# Side-chain changes in a minibinder against a DUF2141 protein

The starting design is a 70-residue minibinder that lays two helices against a DUF2141 domain-containing protein from Alphaproteobacteria. All structures and binding effects here are computed, not measured, and may be mistaken.

Target sequence: MFKSLIAAALLGLAATAANAETASLTIVCDNLKPQGKVLIAIFNSEAGYDGDKAVRYAAADVTGPQATVTVDGLVPGEYGLKMFHDVDGDGKMGMNPFGMPTEPFAFSNNAKGTMGPAGWDAAHFTVVAPVTTQNIAF

Starting binder sequence: SAEERGKREVRILQRTYRILKRRLRRVVRRMREEGEKEEDVIAAEILKRQLNYIWMLIFEINWAIAEANQ

Structure prediction before any mutation:
């Protein structure tokens, strides 16, 4: 309630950013089992990427070996993506008998991590208006 | 709240992640400088799997928080 004024001010700021040049990000995910969803976390800074503080989330239903999602209203700039294919569609990662994740995951630029998730230096890319595309192979 | 509990859990997991990553860096450095002992190869593999598991838990919790706020 008392944050309604703050929310209106933030909406005004978002509208100002939307009146400035905005971009769409199209994410094309390939090599998918044709079931479940791809869940995508979107980050707009190194600090956010490393701290798992996403600015946006997106999901694409997987009905074939490729799934595509477009995220609109992004301010042009540097972004990074962390994503995984939730094959059974339950919003949770599958586990093998050793408690290890079994579902595929991916990062922007098809970056690979050697000691966990790929780092920002490998994963960041520039979003430019009107549309920027990331082609991700799972 | 559920959101506050989730964010606290993420912070704990992130601290654990950093600790295990530092251990993995030390094991990898030792293997590079002193040669690959079997015990170090096994330790590095276990640590890599633990890091992947923790990261995926963090992703799951943050996704659930975001979904609940929609």
């Amino acid at each position: 309630m008392f944050k309604s004024l703050i929310a209106a001010a933030l909406l005004g700021l978002a509208a100002t950013a939307a009146n400035a040049e905005t971009a769409s990000l199209t994410i094309v995910c390939d090599n998918l089992k044709p079931q479940g969803k791809v869940l995508i976390a979107i980050f707009n800074s190194e600090a956010g990427y490393d701290g798992d503080k996403a600015v946006r989330y997106a999901a694409a239903d997987v009905t074939g070996p490729q799934a595509t999602v477009t995220v609109d209203g992004l301010v042009p700039g540097e972004y990074g993506l962390k994503m995984f294919h939730d094959v059974d569609g339950d919003g949770k990662m599958g586990m093998n008998p050793f408690g290890m994740p079994t579902e595929p995951f991916a990062f922007s630029n098809n970056a690979k991590g050697t000691m966990g998730p790929a780092g920002w230096d490998a994963a960041h890319f520039t979003v430019v208006a009107p549309v920027t595309t990331q082609n991700i192979a799972f | 709240s559920a959101e506050e509990r989730g964010k606290r859990e993420v912070r704990i997991l992130q601290r654990t992640y950093r600790i295990l990553k530092r251990r993995l860096r030390r094991v990898v450095r030792r293997m590079r400088e002193e040669g690959e002992k079997e015990e170090d190869v096994i330790a590095a593999e276990i640590l890599k799997r633990q890091l992947n598991y923790i990261w995926m838990l963090i992703f799951e919790i943050n996704w659930a928080i975001a979904e609940a706020n929609q």

Helix 2 supplies most of the interface. The binder's Trp55, Met56 and Phe59 cover a largely hydrophobic surface that includes target Leu39, Lys82, Phe84, Met93 and Phe105. Further along, binder Trp63 lies over the strand carrying target Tyr57. From helix 1, Gln14 hydrogen-bonds to the backbone of target Gly51, while binder Tyr17, Leu24 and Val28 meet the target's Met115–Pro117 loop.

## 1. Asn62→Ser

Where Asn62→Ser is made in helix 2, the binder's predicted affinity slips. Asparagine hydrogen-bonds to the backbone of target Asp52, and serine may be too short to reach it, though this candidate cannot be placed reliably. The starting design remains the current lead.

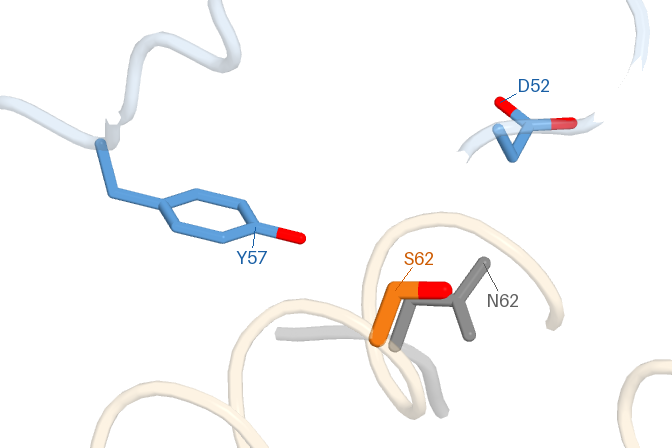
Asn62→Ser, with the old side chain in gray, the new one in orange, and target Asp52 and Tyr57 in blue. Throughout, dashed lines are the polar contacts of just the one model drawn; some don't hold up in repeat predictions, and the text doesn't count them.

## 2. Phe59→Asn

Phe59→Asn yields a binder predicted to grip the target far less firmly than the current lead. The helix 2 phenylalanine sits against target Leu39, Ala41, Lys82, Met83 and Phe84. No dependable pose emerges for the candidate, but burying a small polar amide among these mostly greasy strand residues is probably costly. The change is dropped.

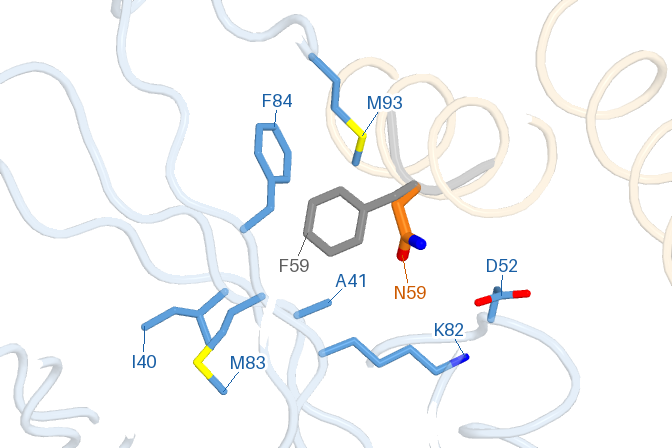
Phe59→Asn, with the variant laid onto the earlier design's pose, near target Ala41, Lys82, Met83 and Phe84.

## 3. Phe59→Leu

Assuming the binder acquires Phe59→Leu, the complex is expected to be far more stable. Leucine keeps target Leu39, Ala41 and Phe84, and trades Lys82 and Met83 for Ile40. It plausibly fits better than the ring while retaining the hydrophobicity that asparagine lacks.

Elsewhere, binder Gln14 and Lys48 gain hydrogen bonds to the backbones of target Asp52 and Thr114, respectively. Binder Asn62 loses its hydrogen bond, which therefore seems dispensable here. This candidate becomes the current lead.

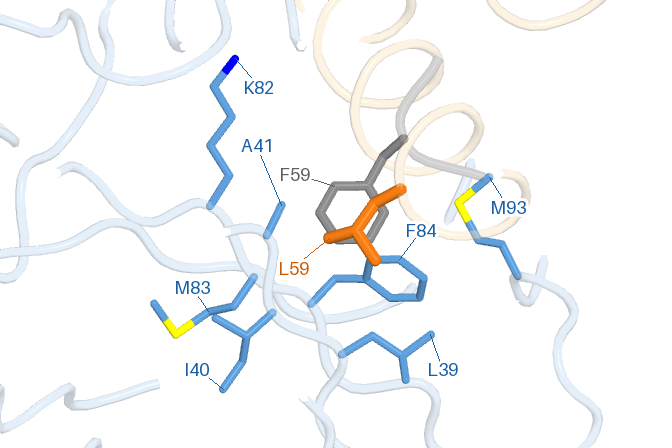
Phe59→Leu among target Leu39, Ile40, Ala41 and Phe84.

## 4. Met56→Arg

Put simply, Met56→Arg is predicted to make the binder stick far less tightly. From the middle of helix 2, methionine nestles among target Phe84, Met93, Pro101 and Phe105. The candidate's placement is uncertain, but arginine would presumably bring a charge into this nonpolar pocket. Methionine stays.

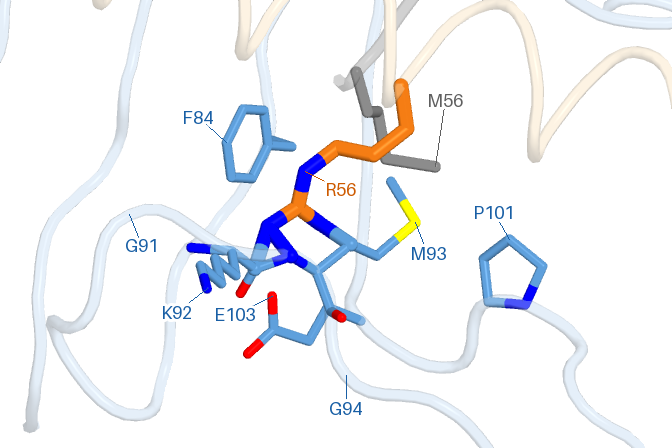
Met56→Arg beside target Phe84, Met93, Pro101 and Glu103.

## 5. Arg49→Gly

After Arg49→Gly, the binder shows a computed loss in affinity relative to the current lead. The arginine only grazes target Met100, and glycine finds no lasting partner. So faint a contact hardly explains the loss, although glycine might loosen helix 2 in this particular design. Arginine is retained.

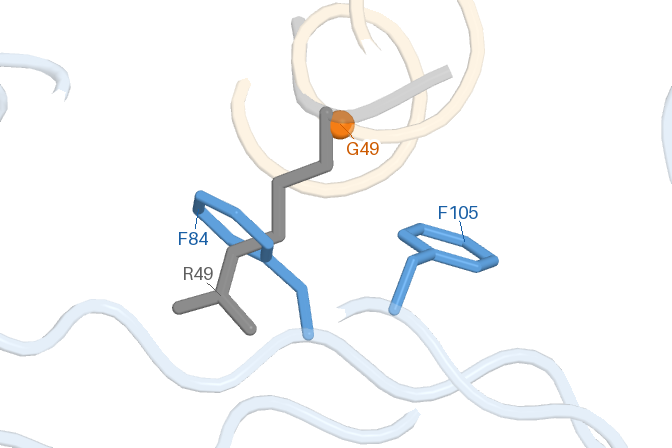
Arg49→Gly, with the old binder laid onto the new pose and target Phe84 and Phe105 drawn.

## 6. Leu57→Lys and Trp63→Phe

Where Leu57→Lys and Trp63→Phe are made together in helix 2, predicted affinity climbs. Phenylalanine preserves the tryptophan's contacts with target Leu39, Tyr57 and Ala59, giving up Ala58. Lysine merely brushes target Met93, where leucine rested more fully, and binder Leu51 now meets target Gly116.

The smaller ring appears sufficient for this strand surface, but neither change can be credited alone. Both enter the current lead.

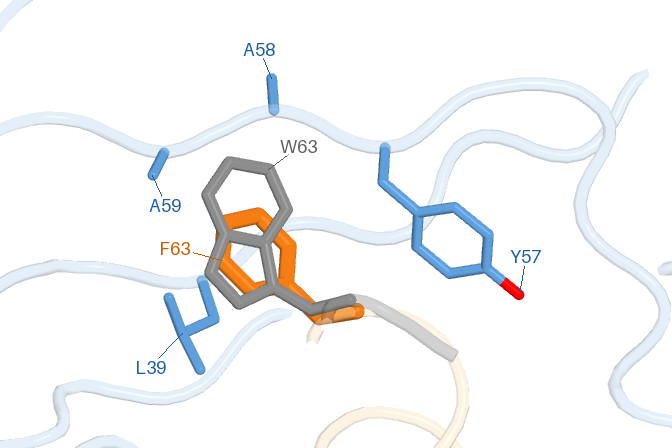
Trp63→Phe over target Leu39, Tyr57, Ala58 and Ala59.

## 7. Met56→Phe

Met56→Phe yields a binder expected to hold the target far less firmly than the current lead. Methionine lies against target Phe84, Met93 and Phe105, whereas the candidate has no trustworthy pose. Since phenylalanine is also hydrophobic, the pocket likely depends on methionine's slender, flexible shape. The change is discarded.

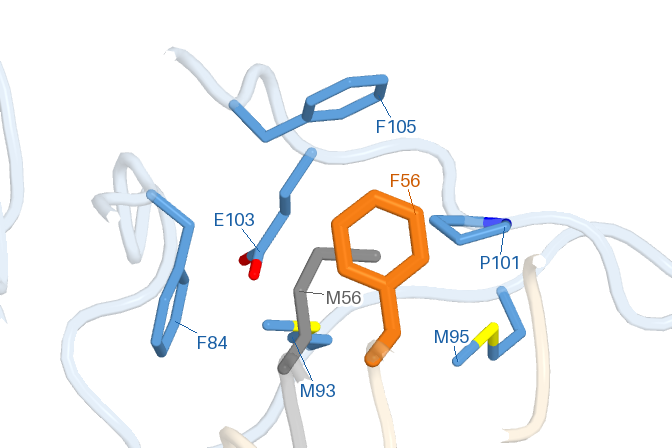
Met56→Phe among target Phe84, Met93, Pro101 and Phe105.

## 8. Gln14→Ile and Arg25→Gly

If the binder acquires Gln14→Ile and Arg25→Gly, the modelled complex is much less stable. Isoleucine cannot reproduce the glutamine's hydrogen bond to the backbone of target Gly51, and glycine gives up a faint contact with target Met115. Binder Lys21 also loses its hydrogen bond to that methionine's backbone. Lost polar anchors, a floppier helix 1, or both could be responsible, and neither change is kept.

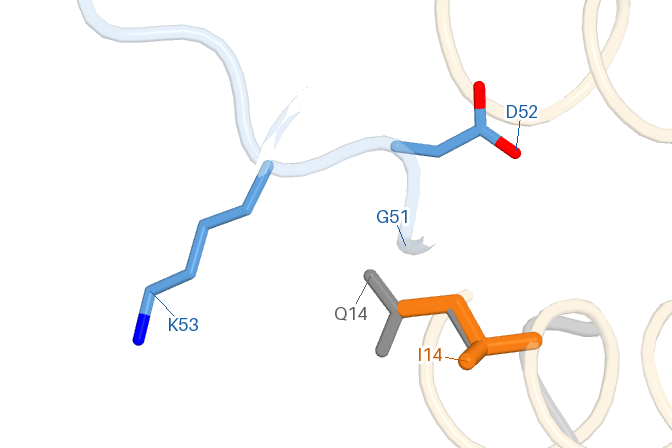
Gln14→Ile next to target Gly51, Asp52 and Lys53.

## 9. Phe63→Leu and Ala66→Gly

Together, Phe63→Leu and Ala66→Gly are predicted to make the binder stick much less tightly. Leucine still reaches target Leu39 and Tyr57 but misses Ala59, while glycine loses alanine's light touch on target Tyr57. Binder Gln14 also switches its hydrogen bond from target Gly51 to Asp52. Thinner strand coverage and fraying at the end of helix 2 may both contribute. The current lead stands.

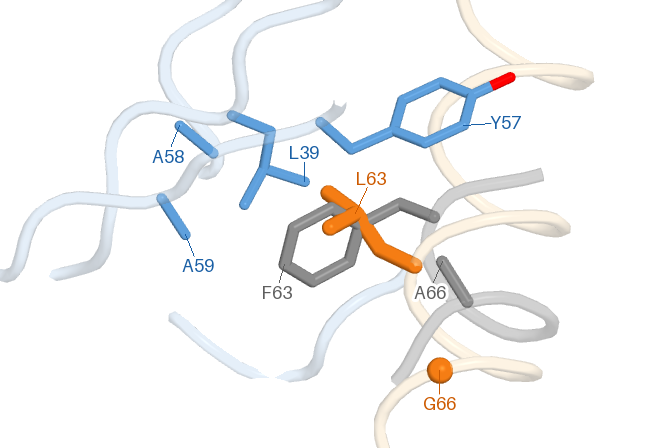
Phe63→Leu and Ala66→Gly opposite target Leu39, Tyr57, Ala58 and Ala59.

## 10. Tyr53→Lys and Ala66→Tyr

After Tyr53→Lys and Ala66→Tyr, the binder shows a large predicted loss in affinity. Lysine keeps the old tyrosine's contact with target Met95 but not Met93. Near the end of helix 2, the new tyrosine spreads over target Tyr57 and Ala58.

The whole binder shifts, and its Tyr17, Lys21 and Lys48 lose contacts along the target's Thr114–Pro117 loop. That may outweigh the added packing, though either change could cause the shift. Both are dropped.

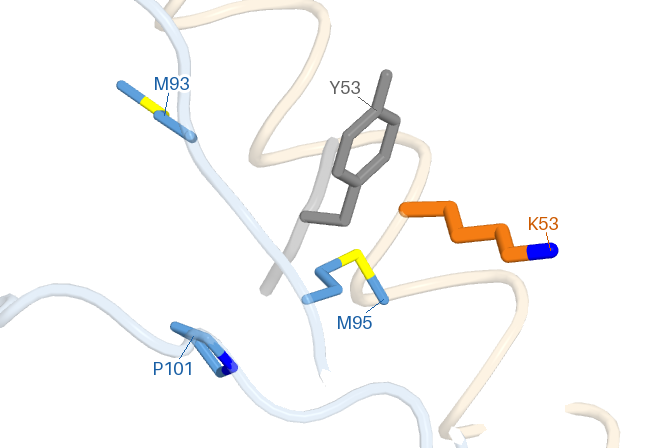
Tyr53→Lys near target Met93, Met95 and Pro101.

## 11. Gln14→Ile and Lys21→Phe

Where Gln14→Ile and Lys21→Phe are made, computed affinity falls steeply. The original helix 1 residues hydrogen-bond to the backbones of target Gly51 and Met115, which neither new side chain can do, and the candidate finds no convincing pose. Isoleucine has now featured in two large losses, casting suspicion on it without isolating its effect. Neither change goes forward.

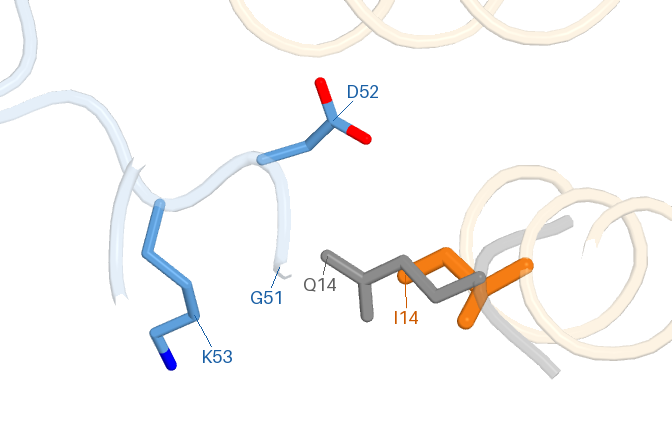
Gln14→Ile alongside target Gly51, Asp52 and Lys53.

## 12. Leu51→Arg

Leu51→Arg yields a binder predicted to grip far less firmly than the current lead. This helix 2 leucine rests on target Gly116, where the absence of a side chain lets it approach the loop's backbone. A long, charged arginine may be hard to accommodate there, although its position is too uncertain to tell. Leucine remains.

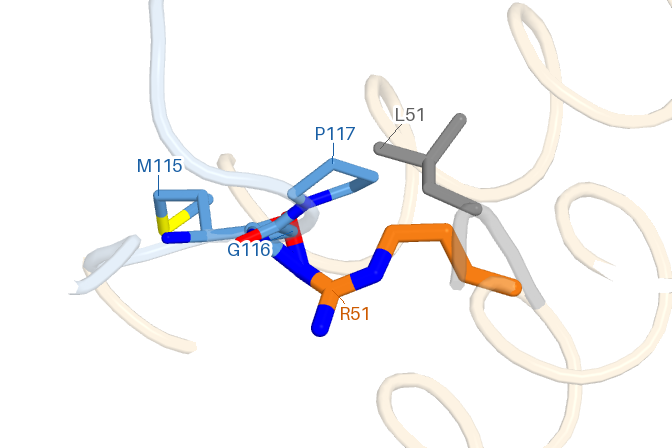
Leu51→Arg by target Met115, Gly116 and Pro117.

## 13. Ala66→His

Assuming the binder acquires Ala66→His, the complex is predicted to be more stable. Alanine scarcely reaches target Tyr57, whereas histidine settles against it, probably adding useful ring contact at the end of helix 2. Tyrosine also reaches this spot in candidate 10, where the accompanying change may mask any benefit. Histidine joins the current lead.

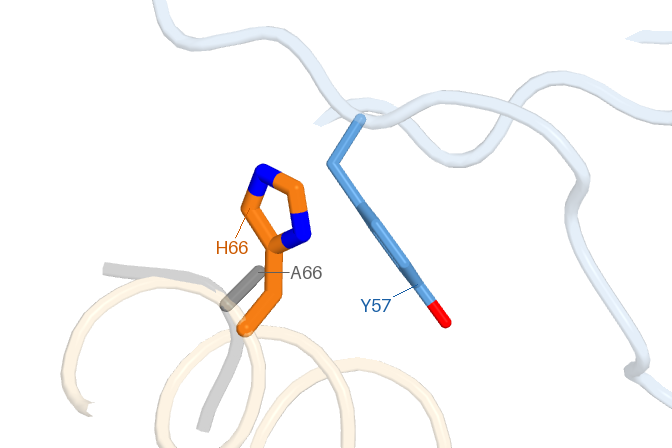
Ala66→His beside target Tyr57.

## 14. Lys21→Tyr and Trp55→Asp

Put simply, Lys21→Tyr with Trp55→Asp is expected to make the binder stick more tightly. On helix 1, tyrosine leans against target Met115, replacing lysine's hydrogen bond to its backbone. On helix 2, aspartate gives up the tryptophan's contacts with target Met83, Phe105 and Phe107, keeps Pro117, and forms a salt bridge with Lys82.

That pairing may offset the aspartate's closeness to the similarly charged target Asp52. Binder Met56 also reaches target Phe107, and binder Gln14 adds a hydrogen bond to target Asp52. The gain belongs to the pair, and both changes are carried forward.

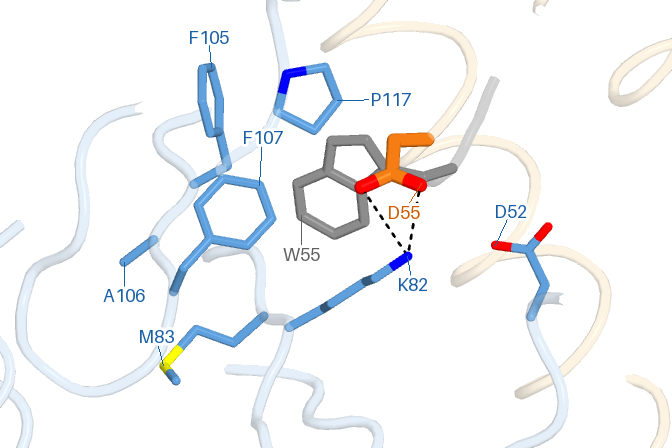
Trp55→Asp among target Asp52, Lys82, Phe105, Phe107 and Pro117.

## 15. Tyr53→Leu

After Tyr53→Leu, predicted affinity is roughly level with the current lead. Tyrosine lies across target Met93, Met95 and Pro101, while leucine just skims Met93. The ring's loop contacts therefore seem to add little, at least compared with another hydrophobic residue. With no clear gain, tyrosine stays.

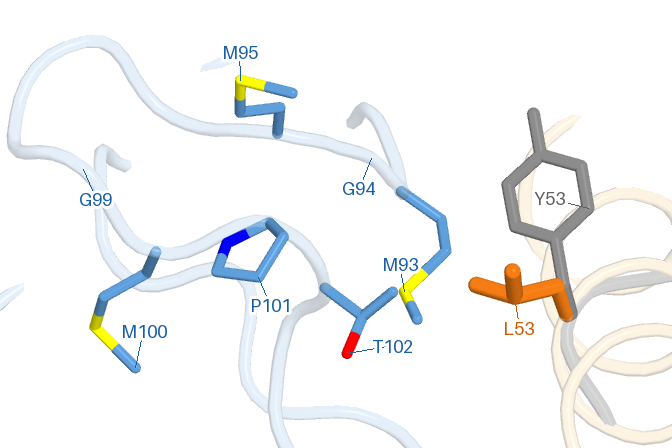
Tyr53→Leu facing target Met93, Met95 and Pro101.

## 16. Arg49→Gly

Where Arg49→Gly is made in the current lead, predicted affinity is essentially preserved. Arginine's packing against target Met100 gives way to glancing contacts with Gly99, Met100 and Pro101. Binder Gln50 gains a hydrogen bond to the backbone of target Phe98, and binder Tyr53 picks up target Met100. This compensation may explain the difference from candidate 5. The change is not adopted.

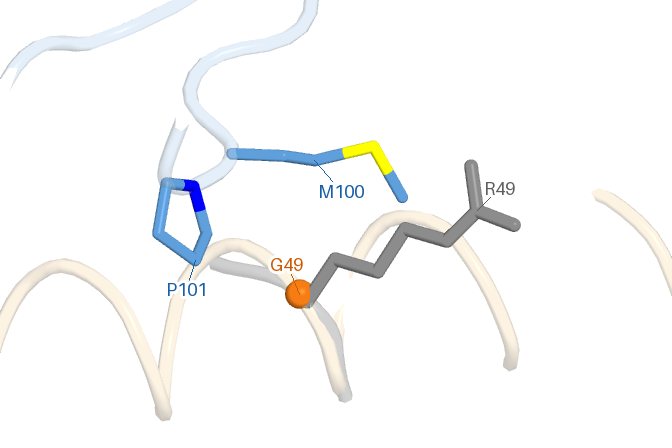
Arg49→Gly near target Met100 and Pro101.

## 17. Met56→Tyr

Met56→Tyr yields a binder with a far weaker predicted grip than the current lead. Tyrosine retains target Phe84 and Met93 but meets Pro101 and Glu103 in place of Phe105 and Phe107. Binder Asp55 and Leu59 also lose packing against target Lys82 and Leu39, respectively. A rigid ring apparently cannot follow methionine into the pocket, and the change is dropped.

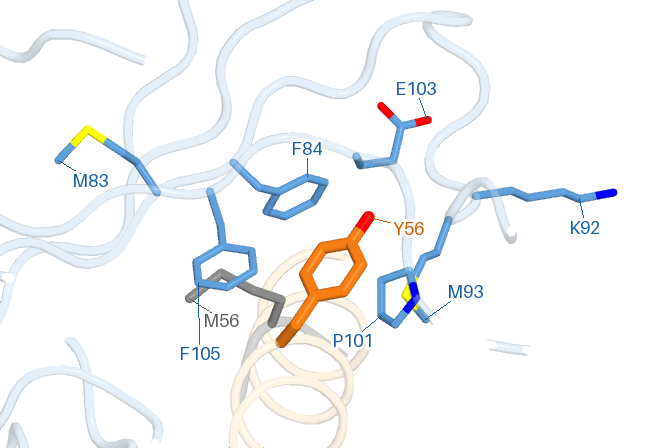
Met56→Tyr among target Phe84, Met93, Pro101, Glu103 and Phe105.

## 18. Asp55→Gly

Should the binder acquire Asp55→Gly, the complex is expected to be far less stable. The salt bridge to target Lys82 disappears, leaving only marginal contact with target Phe105 and Pro117. Binder Asn52 and Met56 lose some packing too. The missing charge pair and glycine's flexibility in mid-helix are both plausible causes. Aspartate is kept.

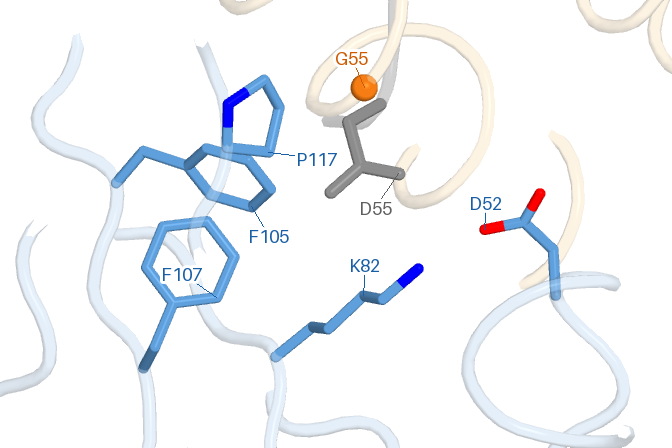
Asp55→Gly near target Asp52, Lys82, Phe105, Phe107 and Pro117.

## 19. Ile46→Leu and Phe63→Ala

In short, Ile46→Leu with Phe63→Ala is predicted to make the binder stick less tightly. Leucine exchanges isoleucine's contact with target Met100 for a light touch on Phe98. Alanine keeps only target Tyr57, leaving Leu39, Ala58 and Ala59. The missing ring is the likelier cause, but the two helix 2 changes are not separated. Neither is retained.

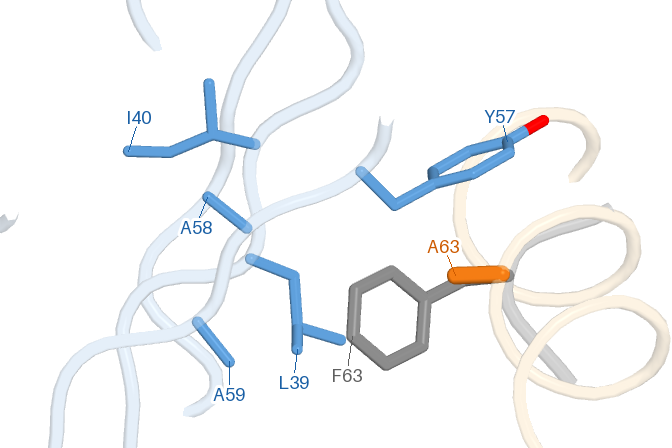
Phe63→Ala over target Leu39, Tyr57, Ala58 and Ala59.

## The final design

The best design overall is candidate 14, predicted to bind far better than the start, with a confidently modelled interface. It carries Lys21→Tyr, Trp55→Asp, Leu57→Lys, Phe59→Leu, Trp63→Phe and Ala66→His.

Final binder sequence: SAEERGKREVRILQRTYRILYRRLRRVVRRMREEGEKEEDVIAAEILKRQLNYIDMKILEINFAIHEANQ

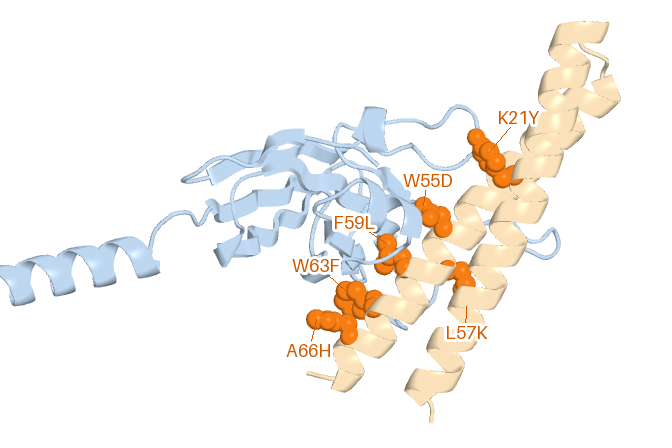
The whole final complex, with the target pale blue, the binder pale orange, and side chains that differ from the start as orange spheres.

## What this target wants from a binder

At the centre, the predictions favor nonaromatic, hydrophobic side chains: binder Met56 among target Phe84, Met93, Phe105 and Phe107, and binder Leu59 against target Leu39, Ala41 and Phe84. Over the strand bearing target Tyr57 they favor rings, namely binder Phe63 and His66.

Around this core, the favored design pairs binder Asp55 with target Lys82 and hydrogen-bonds binder Gln14 to the target's Gly51–Asp52 loop. It presents binder Tyr21 and Leu51 toward the target's Met115–Gly116 loop. Support for binder positions 14, 21 and 63 comes only from paired changes. Binder positions 49 and 53 look more forgiving in the final design, accepting glycine and leucine, respectively.

The predictions argue against arginine or aromatic rings at binder position 56, asparagine at 59, arginine at 51 and glycine at 55. More tentatively, they discourage shortening binder Asn62, removing the ring at 63, or replacing Gln14 with a side chain that cannot hydrogen-bond.